Interviewer: Let's start with the two sequences, numbered sequentially along each chain. The target is a Fido domain-containing protein from Pseudomonadota, possibly one domain of it.
Target: MFFISKSLALTIHQQQIERFGGSCLLRDEALLELALGAAQQTWYYTQDIYQVAAQYCYSLARNHPFVDGNKRVAAACMLVFLLANQKQPLMSNTELYDWVIQIATGQLSREELAAWLMKQCQSITS
The binder is a nanobody.
Starting design: DVQLQESGGGLVQAGGSLRLSCAASGSPLSMPASGWWRQAPGKEREFVARIILGGVTQLADSVKGRFTISIDSAENTLALQMNRLKPEDTAVYYCFAFIFWQYWGQGTQVTVSS

Co-folded model of the target and the binder:
Amino acid sequence: MFFISKSLALTIHQQQIERFGGSCLLRDEALLELALGAAQQTWYYTQDIYQVAAQYCYSLARNHPFVDGNKRVAAACMLVFLLANQKQPLMSNTELYDWVIQIATGQLSREELAAWLMKQCQSITS
Amino acid sequence: DVQLQESGGGLVQAGGSLRLSCAASGSPLSMPASGWWRQAPGKEREFVARIILGGVTQLADSVKGRFTISIDSAENTLALQMNRLKPEDTAVYYCFAFIFWQYWGQGTQVTVSS
């Protein structure tokens, strides 16, 4: 099982900032660590790849560990986790944006996002 | 914005080899994922190969041992080396990159004659 490390999350954040702009500053490292830990806890209790992916998105989008780019990092970590764990997301870019916004604004639960991800991914067996 | 351009398709005899290339602008190809899908006439698009996190490769079972995927970071190009080609490999091959957004090329035709 591959999990997003703090160093990988910081690398992903830096790449999002380089592409889309904003501050590269980490606002609160403890909030980042808490978000990443919540995903590992979710795996321990659920054994569900899609609930873990949704937890990354939920925790990062709502904890705001960075000055800028929290929604982008949330989506990217969610997608990287799925990719690294034998899944291929196939949702449209518009759908991805809409679902991430709904998580960030409290309009969508983690469980609803997980159910959607399960429908949007193809398993890669190799 | 990211743009992807495939090249290297064409007609080849069964048993032959072909090398596809995908040039990318606007973003590194390997993070978090880039790869190849293909679509044969009358069929749905299917996975061929991908590189994730800058180095981990995955291939479809139908091409494992025959195809190799690689990235040239200096030129920001993705390559698919296809060996021991079979008629069933005939398809349009699409390059993709996955960043925050999904990006697809327009496709390159590969035709394998028997």
């Amino acid at each position: 099982m591959f999990f997003i490390s703090k160093s990988l999350a910081l690398t992903i954040h830096q790449q999002q900032i380089e592409r889309f702009g904003g501050s590269c500053l980490l606002r609160d490292e403890a909030l980042l660590e808490l978000a990443l830990g919540a995903a590992q806890q979710t795996w321990y209790y659920t054994q569900d790849i899609y609930q873990v992916a949704a937890q990354y998105c939920y925790s990062l989008a709502r904890n705001h560990p960075f000055v800028d780019g929290n929604k982008r990092v949330a989506a990217a970590c969610m997608l990287v986790f799925l990719l690294a764990n034998q899944k291929q997301p196939l949702m449209s870019n518009t759908e991805l944006y809409d679902w991430v916004i709904q998580i960030a604004t409290g309009q969508l639960s983690r469980e609803e996002l997980a159910a959607w991800l399960m429908k949007q991914c193809q398993s890669i067996t190799s | 914005d990211v743009q992807l351009q495939e090249s290297g398709g064409g007609l080849v005899q069964a048993g032959g080899s072909l090398r596809l290339s995908c040039a990318a602008s606007g973003s590194p190809l390997s993070m978090p994922a880039s790869g190849w899908w293909r679509q044969a006439p009358g069929k749905e698009r299917e996975f061929v190969a991908r590189i994730i996190l800058g180095g981990v490769t995955q291939l479809a079972d139908s091409v494992k041992g025959r195809f190799t995927i690689s990235i040239d970071s200096a030129e920001n190009t993705l390559a698919l080396q296809m060996n021991r080609l079979k008629p069933e490999d005939t398809a349009v091959y699409y390059c993709f990159a996955f960043i925050f957004w999904q990006y697809w090329g327009q496709g390159t035709q590969v035709t394998v004659s028997s």
Where does it sit?

Designer: On a mostly helical surface of the target, beside a short strand at Lys87 to Pro89 and some nearby loops. The binder's CDR3 does much of the work: Phe98 lies against the target's Leu79 and Pro89, Phe100 against Phe20, Arg72 and Ala75, and Gln102 hydrogen-bonds near Met91 and Asn93. In CDR2, Arg50 hydrogen-bonds to the target's Gln88 and to the backbone of Leu83 and Lys87. CDR1 adds small contacts from Pro32 to Val80 and Ala33 to Leu83. All of this is computed: the structures are models, and each outcome is a predicted change in binding that nobody has measured.

Interviewer: The first round is in CDR1: Pro32→Phe.

Designer: It is expected to enhance affinity, and it becomes the incumbent. Pro32 touches only the target's Val80, while Phe32 reaches Leu8, Ile12 and Gln15 as well. The likely reason is size: a large aromatic ring can cover more of this greasy patch than proline can. The pose also shifts, and the binder's Arg50 trades its bond to Gln88 for one to Gln86.

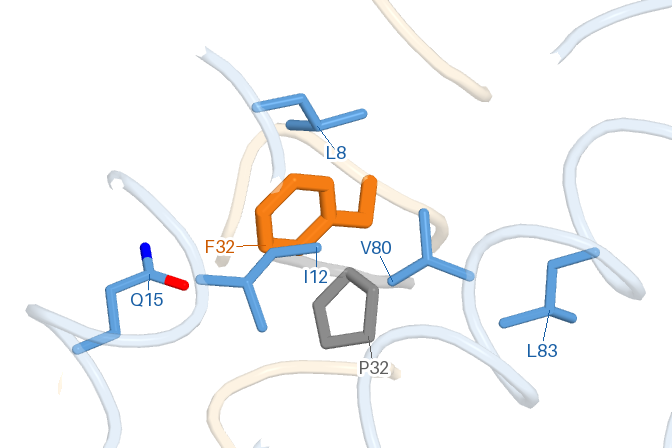
Close-up of Pro32→Phe with the target's Leu8, Ile12, Gln15, Val80 and Leu83; the old side chain is gray, the new one orange and the target's residues blue. These views use one predicted model apiece and draw its polar contacts as dashes; the text follows the consensus of the predictions, so the two can differ.

Interviewer: Next, four substitutions on that incumbent: Phe32→Leu/Ala33→Ile/Phe96→Pro/Phe100→Tyr.

Designer: This one falls far behind in the prediction, so the incumbent stays. Before the change, Phe32 and Ala33 cover target residues from Leu8 to Leu83, Phe96 rests on Leu83 and Gln88, and Phe100 lies by Gln15 and Arg19, with its backbone bonded to Gln16. The model does not settle on a placement for the variant, so there are no new contacts to compare. Nor can the blame be divided among the four.

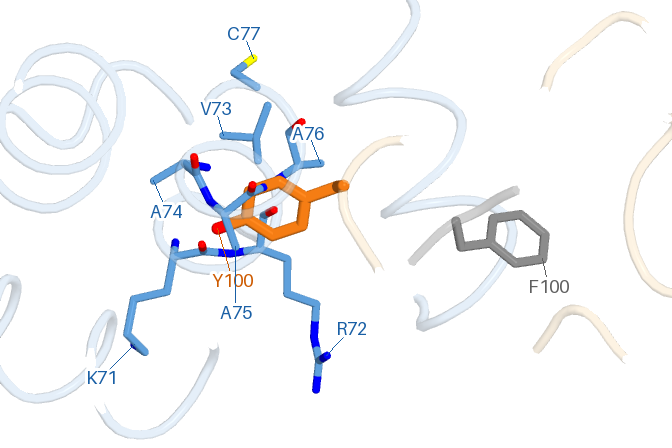
Close-up of Phe100→Tyr, laid onto the earlier design's pose, with the target's Lys71, Arg72, Val73, Ala74, Ala75, Ala76 and Cys77.

Interviewer: Then a single substitution in CDR3, Gln102→Arg.

Designer: It is expected to reduce affinity by a large margin, and it is dropped. Gln102 touches the target's Leu79, hydrogen-bonds to the backbone of Met91, and holds Asn93 through both its side chain and its own backbone. Arg102 bonds instead to the backbone of Pro89 and Leu90 and lies on Leu90. Losing both links to Asn93 may matter, though the pose moves too, and Phe32 loses Val80.

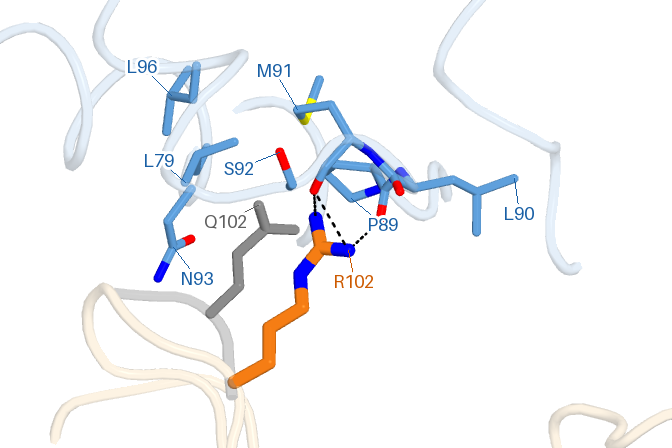
Close-up of Gln102→Arg with the target's Leu79, Pro89, Leu90, Met91, Ser92, Asn93 and Leu96.

Interviewer: The following round spans all three loops: Ala33→Leu/Gln58→Asn/Leu59→Phe/Phe96→Arg.

Designer: The prediction puts it far behind the incumbent, which remains. In the incumbent, Ala33 sits against the target's Leu83, Gln58 bonds to Gln86, Leu59 is at the margin near Ser126, and Phe96 covers Leu83 and Gln88. No reliable placement emerges for the variant. Putting a charged arginine where Phe96 meets Leu83 may be part of the problem, but the round cannot isolate it.

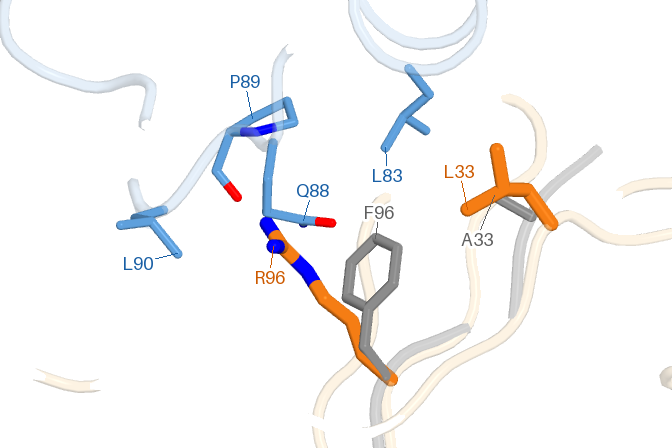
Close-up of Phe96→Arg and Ala33→Leu, laid onto the earlier design's pose, with the target's Leu83, Gln88, Pro89 and Leu90.

Interviewer: And Arg50→Lys/Phe96→Pro/Phe100→Pro/Gln102→Tyr?

Designer: Much worse in the prediction, and set aside. Arg50 gives up hydrogen bonds to the target's Gln86 and to the backbone of Leu83, plus contact with Ile124. The two phenylalanines and Gln102 give up the contacts already described. The modelled variant has no dependable position, so this round alone cannot say which substitution hurts.

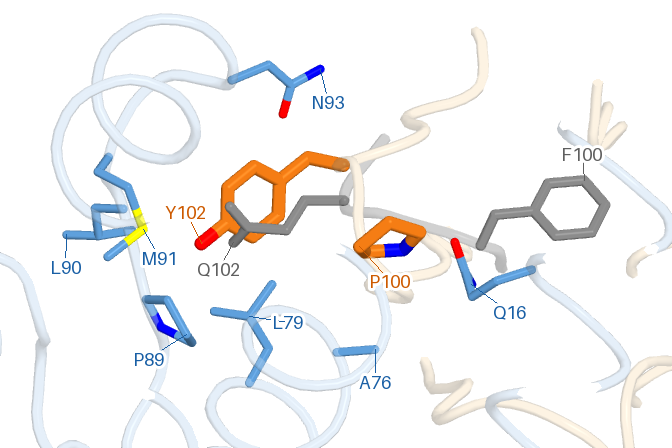
Close-up of Gln102→Tyr and Phe100→Pro with the target's Gln16, Ala76, Leu79, Pro89, Leu90, Met91 and Asn93.

Interviewer: Now Arg50→Lys by itself.

Designer: On its own, it is expected to reduce affinity sharply, and the incumbent holds. Arg50 is the CDR2 residue bonded to the target's Gln86 and the backbone of Leu83 while lying on Ile124. Both side chains are positively charged, so charge is unlikely to be the issue. Lysine has only one nitrogen group at its tip and can form fewer hydrogen bonds, which may be why the model loses its grip on the pose.

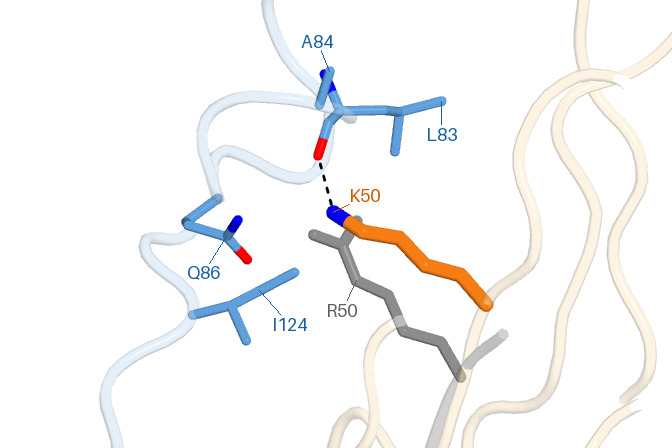
Close-up of Arg50→Lys with the target's Leu83, Ala84, Gln86 and Ile124.

Interviewer: Back to CDR3, with Phe98→Met.

Designer: This comes out ahead in the prediction and is carried forward beside Phe32. Phe98 lies against the target's Ala76, Leu79, Val80 and Leu83. Met98 keeps Leu79 and Leu83 and picks up Pro89. Phe32 now reaches Ala76 and Leu79, perhaps because the slimmer methionine leaves it room. There is a cost: the binder's Asp1 loses a salt bridge with Arg19.

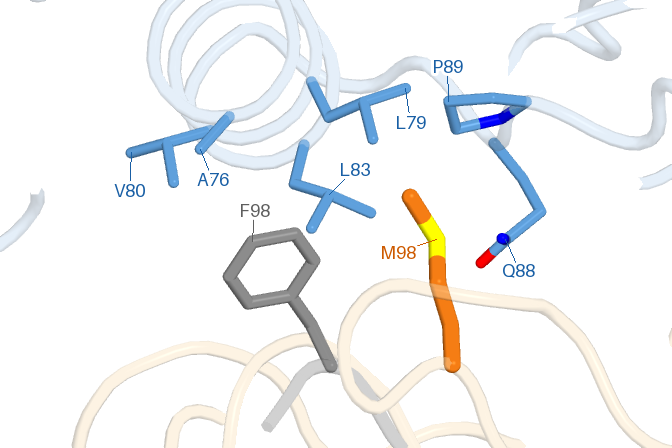
Close-up of Phe98→Met with the target's Ala76, Leu79, Val80, Leu83, Gln88 and Pro89.

Interviewer: On that new incumbent, Phe32→Tyr/Arg50→Lys/Leu53→Phe/Trp101→Ile.

Designer: Affinity is expected to drop heavily, so none of the four is kept. Phe32 covers the target's Ala76, Leu79, Val80 and Leu83; Leu53 touches Val80 and Ala84; Trp101 lies by Asn93, Leu96 and Tyr97. Once more the variant has no trustworthy placement. Arg50→Lys is a plausible contributor, since it fails alone on the earlier incumbent, but the other three remain untested here.

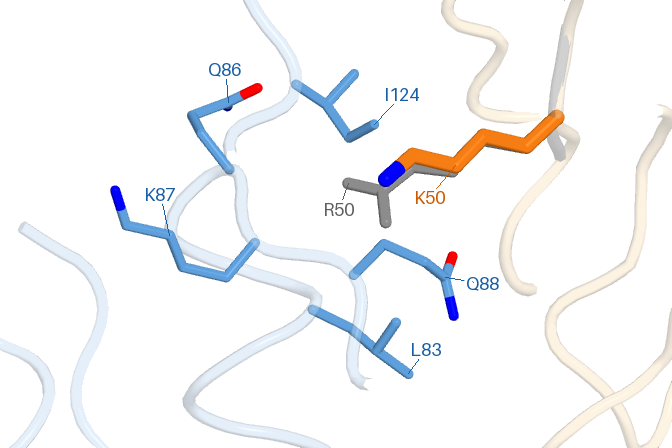
Close-up of Arg50→Lys, laid onto the earlier design's pose, with the target's Leu83, Gln86, Lys87, Gln88 and Ile124.

Interviewer: Gln102→Arg is tried again, now beside Met98.

Designer: It again lands far behind in the prediction, and glutamine stays. Locally the exchange looks mild. Gln102 bonds to the backbone of the target's Pro89, lies on Leu90 and makes a backbone bond to Asn93; Arg102 bonds to the backbone of Pro89 and Met91 and still covers Leu90. The clearer loss is elsewhere: as the pose shifts, Phe32 lets go of Ala76, Leu79 and Val80, which may explain the drop.

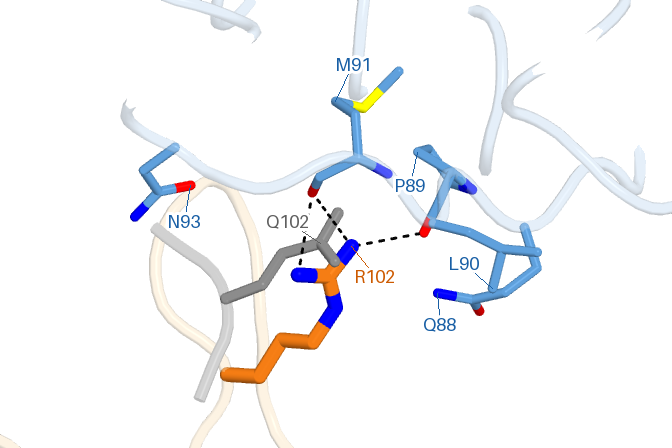
Close-up of Gln102→Arg with the target's Gln88, Pro89, Leu90, Met91 and Asn93.

Interviewer: Then Arg50→Leu/Leu53→Ile/Leu59→Ser/Phe100→Trp.

Designer: Predicted affinity falls steeply, and the incumbent is unchanged. Leu50 touches the target's Leu83 but has no polar group to replace arginine's hydrogen bonds, a likely part of the loss. Ile53 moves to Leu8, Thr11 and Ile12. Ser59 gives up a marginal contact. Trp100 leaves Ala75, Ala76, Leu79 and Leu96 for Gln16 and Phe20, and Phe32 again comes away from its patch.

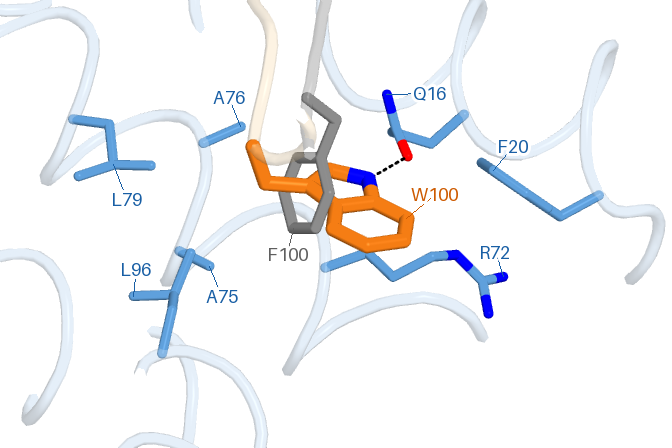
Close-up of Phe100→Trp with the target's Gln16, Phe20, Arg72, Ala75, Ala76, Leu79 and Leu96.

Interviewer: A CDR2 and CDR3 mixture follows: Leu53→Met/Val56→Leu/Ile99→Asp/Gln102→Arg.

Designer: Together they are expected to enhance affinity, and all four join the incumbent. Met53 reaches the target's Leu8 and Ile12 in place of Val80 and Ala84. Leu56 touches Phe2 and Ala84, where Val56 has no steady contact. Asp99 forms a salt bridge with Arg19, an attraction of opposite charges that may well help. Arg102 bonds to the backbone of Leu90 and Met91. It loses twice when tried alone, yet here it is part of a gain, so its effect seems to depend on its surroundings.

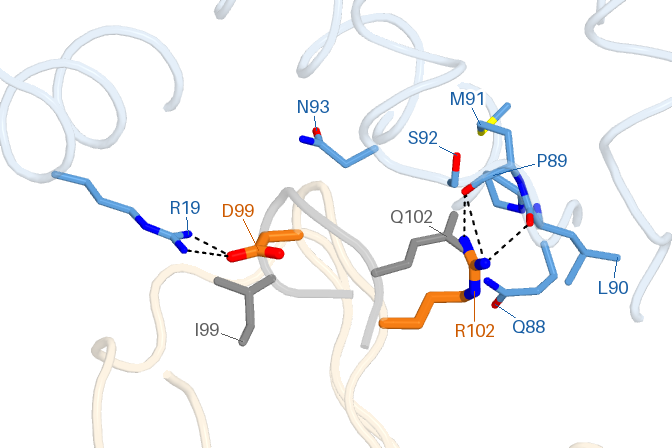
Close-up of Gln102→Arg and Ile99→Asp with the target's Arg19, Gln88, Pro89, Leu90, Met91, Ser92 and Asn93.

Interviewer: From there, Ile52→Val/Leu56→Met/Trp101→Asn/Arg102→Gly.

Designer: The prediction sees practically no difference, so the incumbent stays. Val52 keeps the target's Leu83 and Ala84, Met56 keeps Phe2 and Ala84, and Asn101 keeps Asn93. Gly102, with no side chain to offer, loses every contact Arg102 makes. The level result suggests those contacts add little here, unless another substitution compensates.

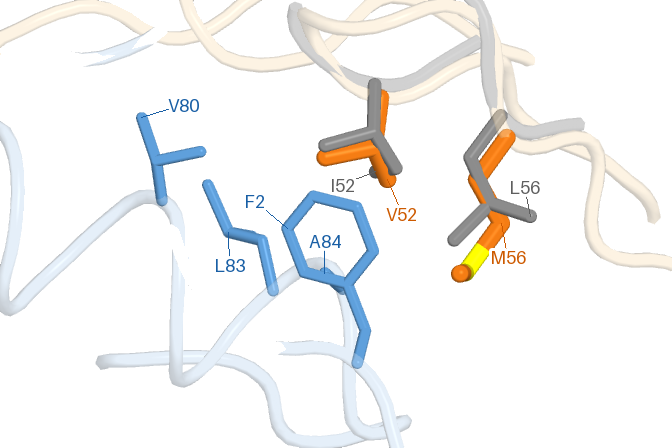
Close-up of Ile52→Val and Leu56→Met with the target's Phe2, Val80, Leu83 and Ala84.

Interviewer: What about Ser27→Gln/Arg50→Lys/Phe96→Ile/Phe100→Gly?

Designer: It is expected to reduce affinity by a wide margin, and it goes no further. Ser27 has no steady contact to lose. Arg50 holds the backbone of the target's Leu83 and Lys87 as well as Gln88; Phe96 covers Gln88; Phe100 spans Gln16, Ala75, Ala76, Leu79 and Leu96. Glycine cannot supply that hydrophobic cover, one possible reason among several, and the variant's modelled position is too uncertain to read.

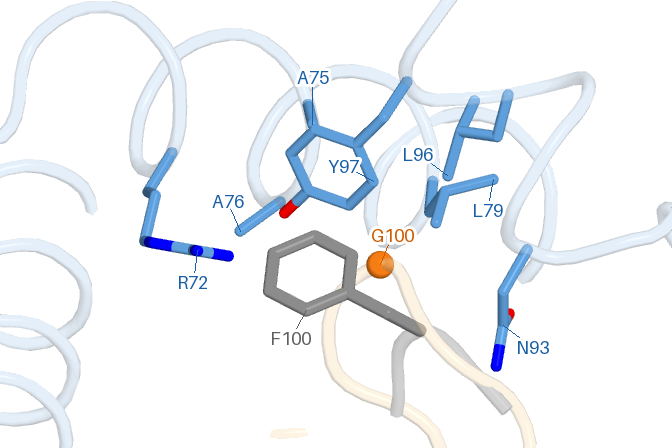
Close-up of Phe100→Gly with the target's Arg72, Ala75, Ala76, Leu79, Asn93, Leu96 and Tyr97.

Interviewer: Next is the end of CDR3, Trp101→Gly alone.

Designer: Predicted affinity barely moves, and tryptophan is retained. Trp101 touches only the target's Asn93, and Gly101 touches nothing steadily. A large side chain with a single contact probably contributes little to this interface.

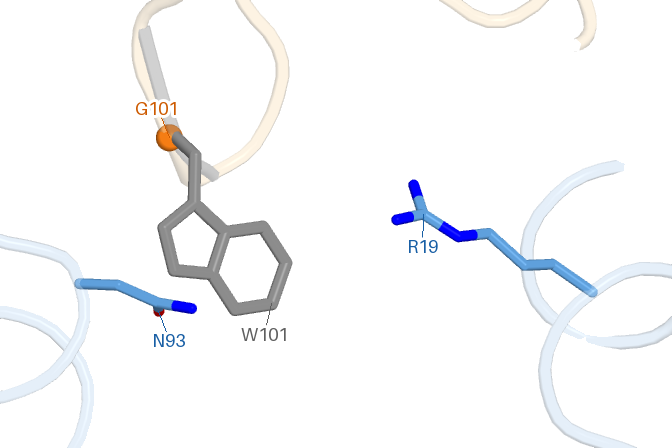
Close-up of Trp101→Gly with the target's Arg19 and Asn93.

Interviewer: And Thr57→Ile, in CDR2?

Designer: No real change is predicted, and the incumbent keeps its threonine. Neither side chain has a steady contact with the target, so swapping a polar residue for a greasy one has little to act on.

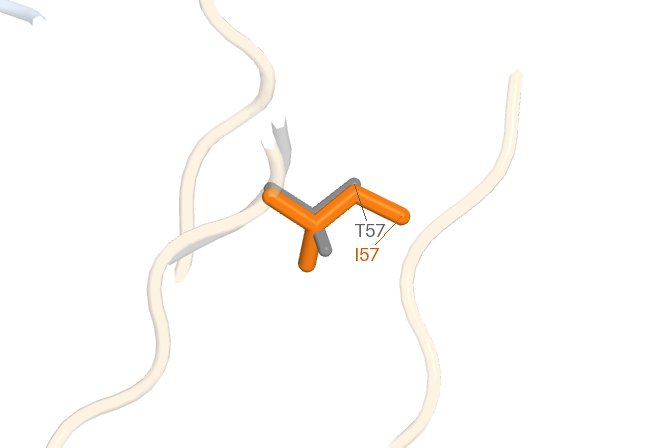
Close-up of Thr57→Ile, with no target residue close enough to be drawn.

Interviewer: Then Ser27→Gln/Met98→Phe/Trp101→Phe/Arg102→Tyr.

Designer: This comes out far behind in the prediction, and nothing is adopted. The contacts do not explain why. Phe98 covers the same target residues as Met98: Leu79, Leu83 and Pro89. Phe101 still meets Asn93, and Gln27 only grazes Arg19. Tyr102 bonds to Gln88 and to the backbone of Pro89 and Leu90. The one listed loss is Phe100's contact with Gln16, which looks small beside so large a drop.

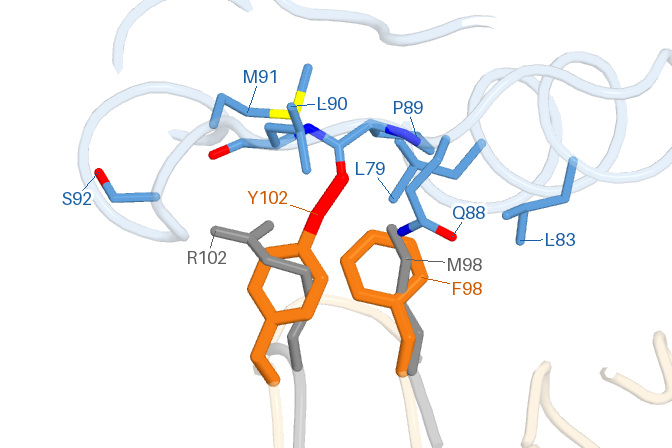
Close-up of Arg102→Tyr and Met98→Phe with the target's Leu79, Leu83, Gln88, Pro89, Leu90, Met91 and Ser92.

Interviewer: Ile52→Val is now tested singly.

Designer: It is level with the incumbent in the prediction, so isoleucine stays. Val52 holds the same two target residues, Leu83 and Ala84, and the binder's Met53 adds Val80. The two side chains are both hydrophobic and close in size, which fits the flat result.

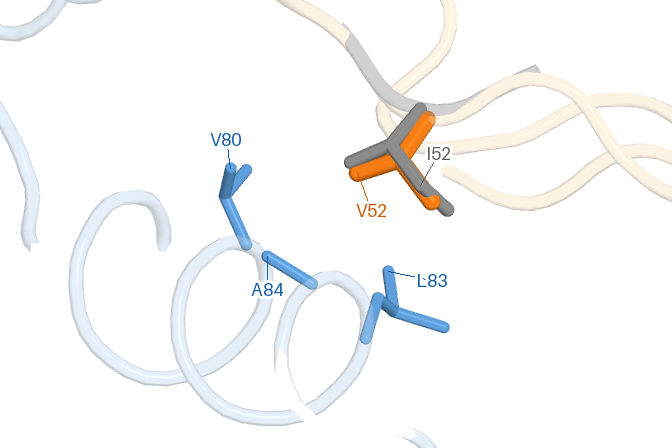
Close-up of Ile52→Val with the target's Val80, Leu83 and Ala84.

Interviewer: And Trp101→Asn, also singly?

Designer: Again the predicted affinity is about the same, and the incumbent is kept. Asn101 has only a faint contact with the target's Asn93, and Arg50 loses Ile124. As with glycine, giving up the tryptophan seems to cost little.

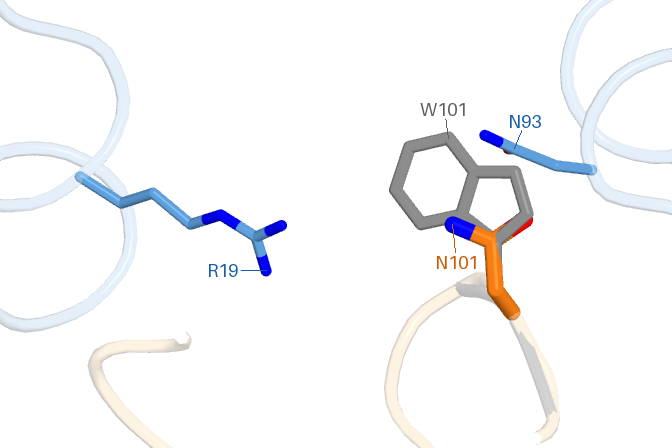
Close-up of Trp101→Asn with the target's Arg19 and Asn93.

Interviewer: Now Ser27→Thr/Phe32→Ile/Arg50→Ile/Leu56→Val.

Designer: Affinity is expected to fall a long way, and the incumbent stands. Thr27 gains a hydrogen bond to the target's Arg19, and Ile32 still covers Ala76, Leu79 and Val80. Val56 loses Phe2 and Ala84. Ile50 keeps only Leu83, and being nonpolar it cannot make arginine's hydrogen bonds, which is the likeliest weakness, though not an isolated one.

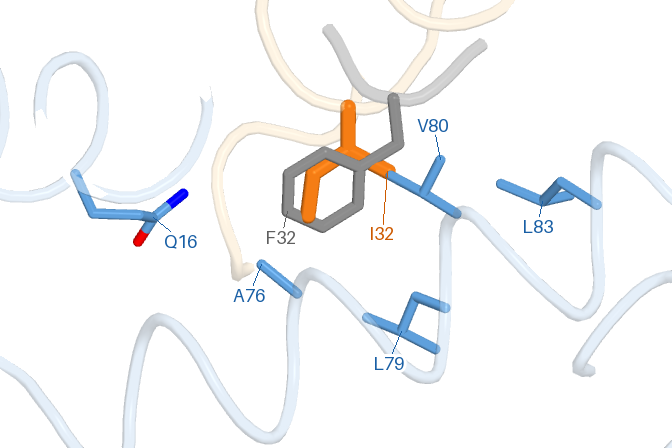
Close-up of Phe32→Ile with the target's Gln16, Ala76, Leu79, Val80 and Leu83.

Interviewer: So which design finishes on top?

Designer: The one carrying Pro32→Phe/Leu53→Met/Val56→Leu/Phe98→Met/Ile99→Asp/Gln102→Arg. It is predicted to bind far better than the start, and its modelled interface is confident.
Final design: DVQLQESGGGLVQAGGSLRLSCAASGSPLSMFASGWWRQAPGKEREFVARIIMGGLTQLADSVKGRFTISIDSAENTLALQMNRLKPEDTAVYYCFAMDFWRYWGQGTQVTVSS

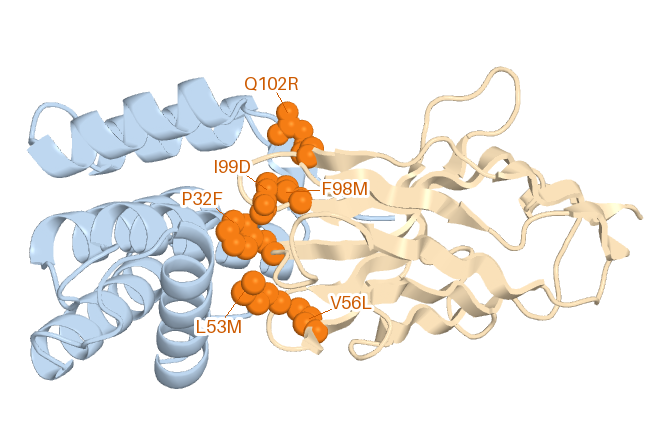
The whole final complex, with the target in pale blue, the binder in pale orange and the side chains that differ from the start as orange spheres.

Interviewer: What does this target want from a binder?

Designer: The predictions favor an arginine at position 50 above all. It bonds to the target's Gln88 and to the backbone of Leu83 and Lys87, and every round that replaces it, with lysine, leucine or isoleucine, falls far behind. Only lysine is tested alone, and it fails, so positive charge by itself is not enough.

Around that anchor, the target's helices present a greasy surface that favors hydrophobic side chains. At 32, phenylalanine clearly beats proline; leucine, tyrosine and isoleucine appear only in losing groups, so their own effects are unknown. At 98, methionine beats phenylalanine when tested alone. Phenylalanine at 96 and 100 is best left in place, with the caution that its replacements are never isolated.

Asp99 suits the target's Arg19 by charge, while Met53 and Leu56 add hydrophobic contact, but these arrive together with Arg102 and share the credit. Position 102 depends on context: arginine loses alone in two earlier backgrounds, then belongs to a winning group, and a group that swaps it for glycine breaks even.

Some positions look forgiving. Trp101 can become glycine or asparagine, Ile52 can become valine and Thr57 can become isoleucine with little predicted change. What the predictions warn against is giving up Arg50's hydrogen bonds, or changing several contact residues at once, which often costs the modelled pose and hides the cause.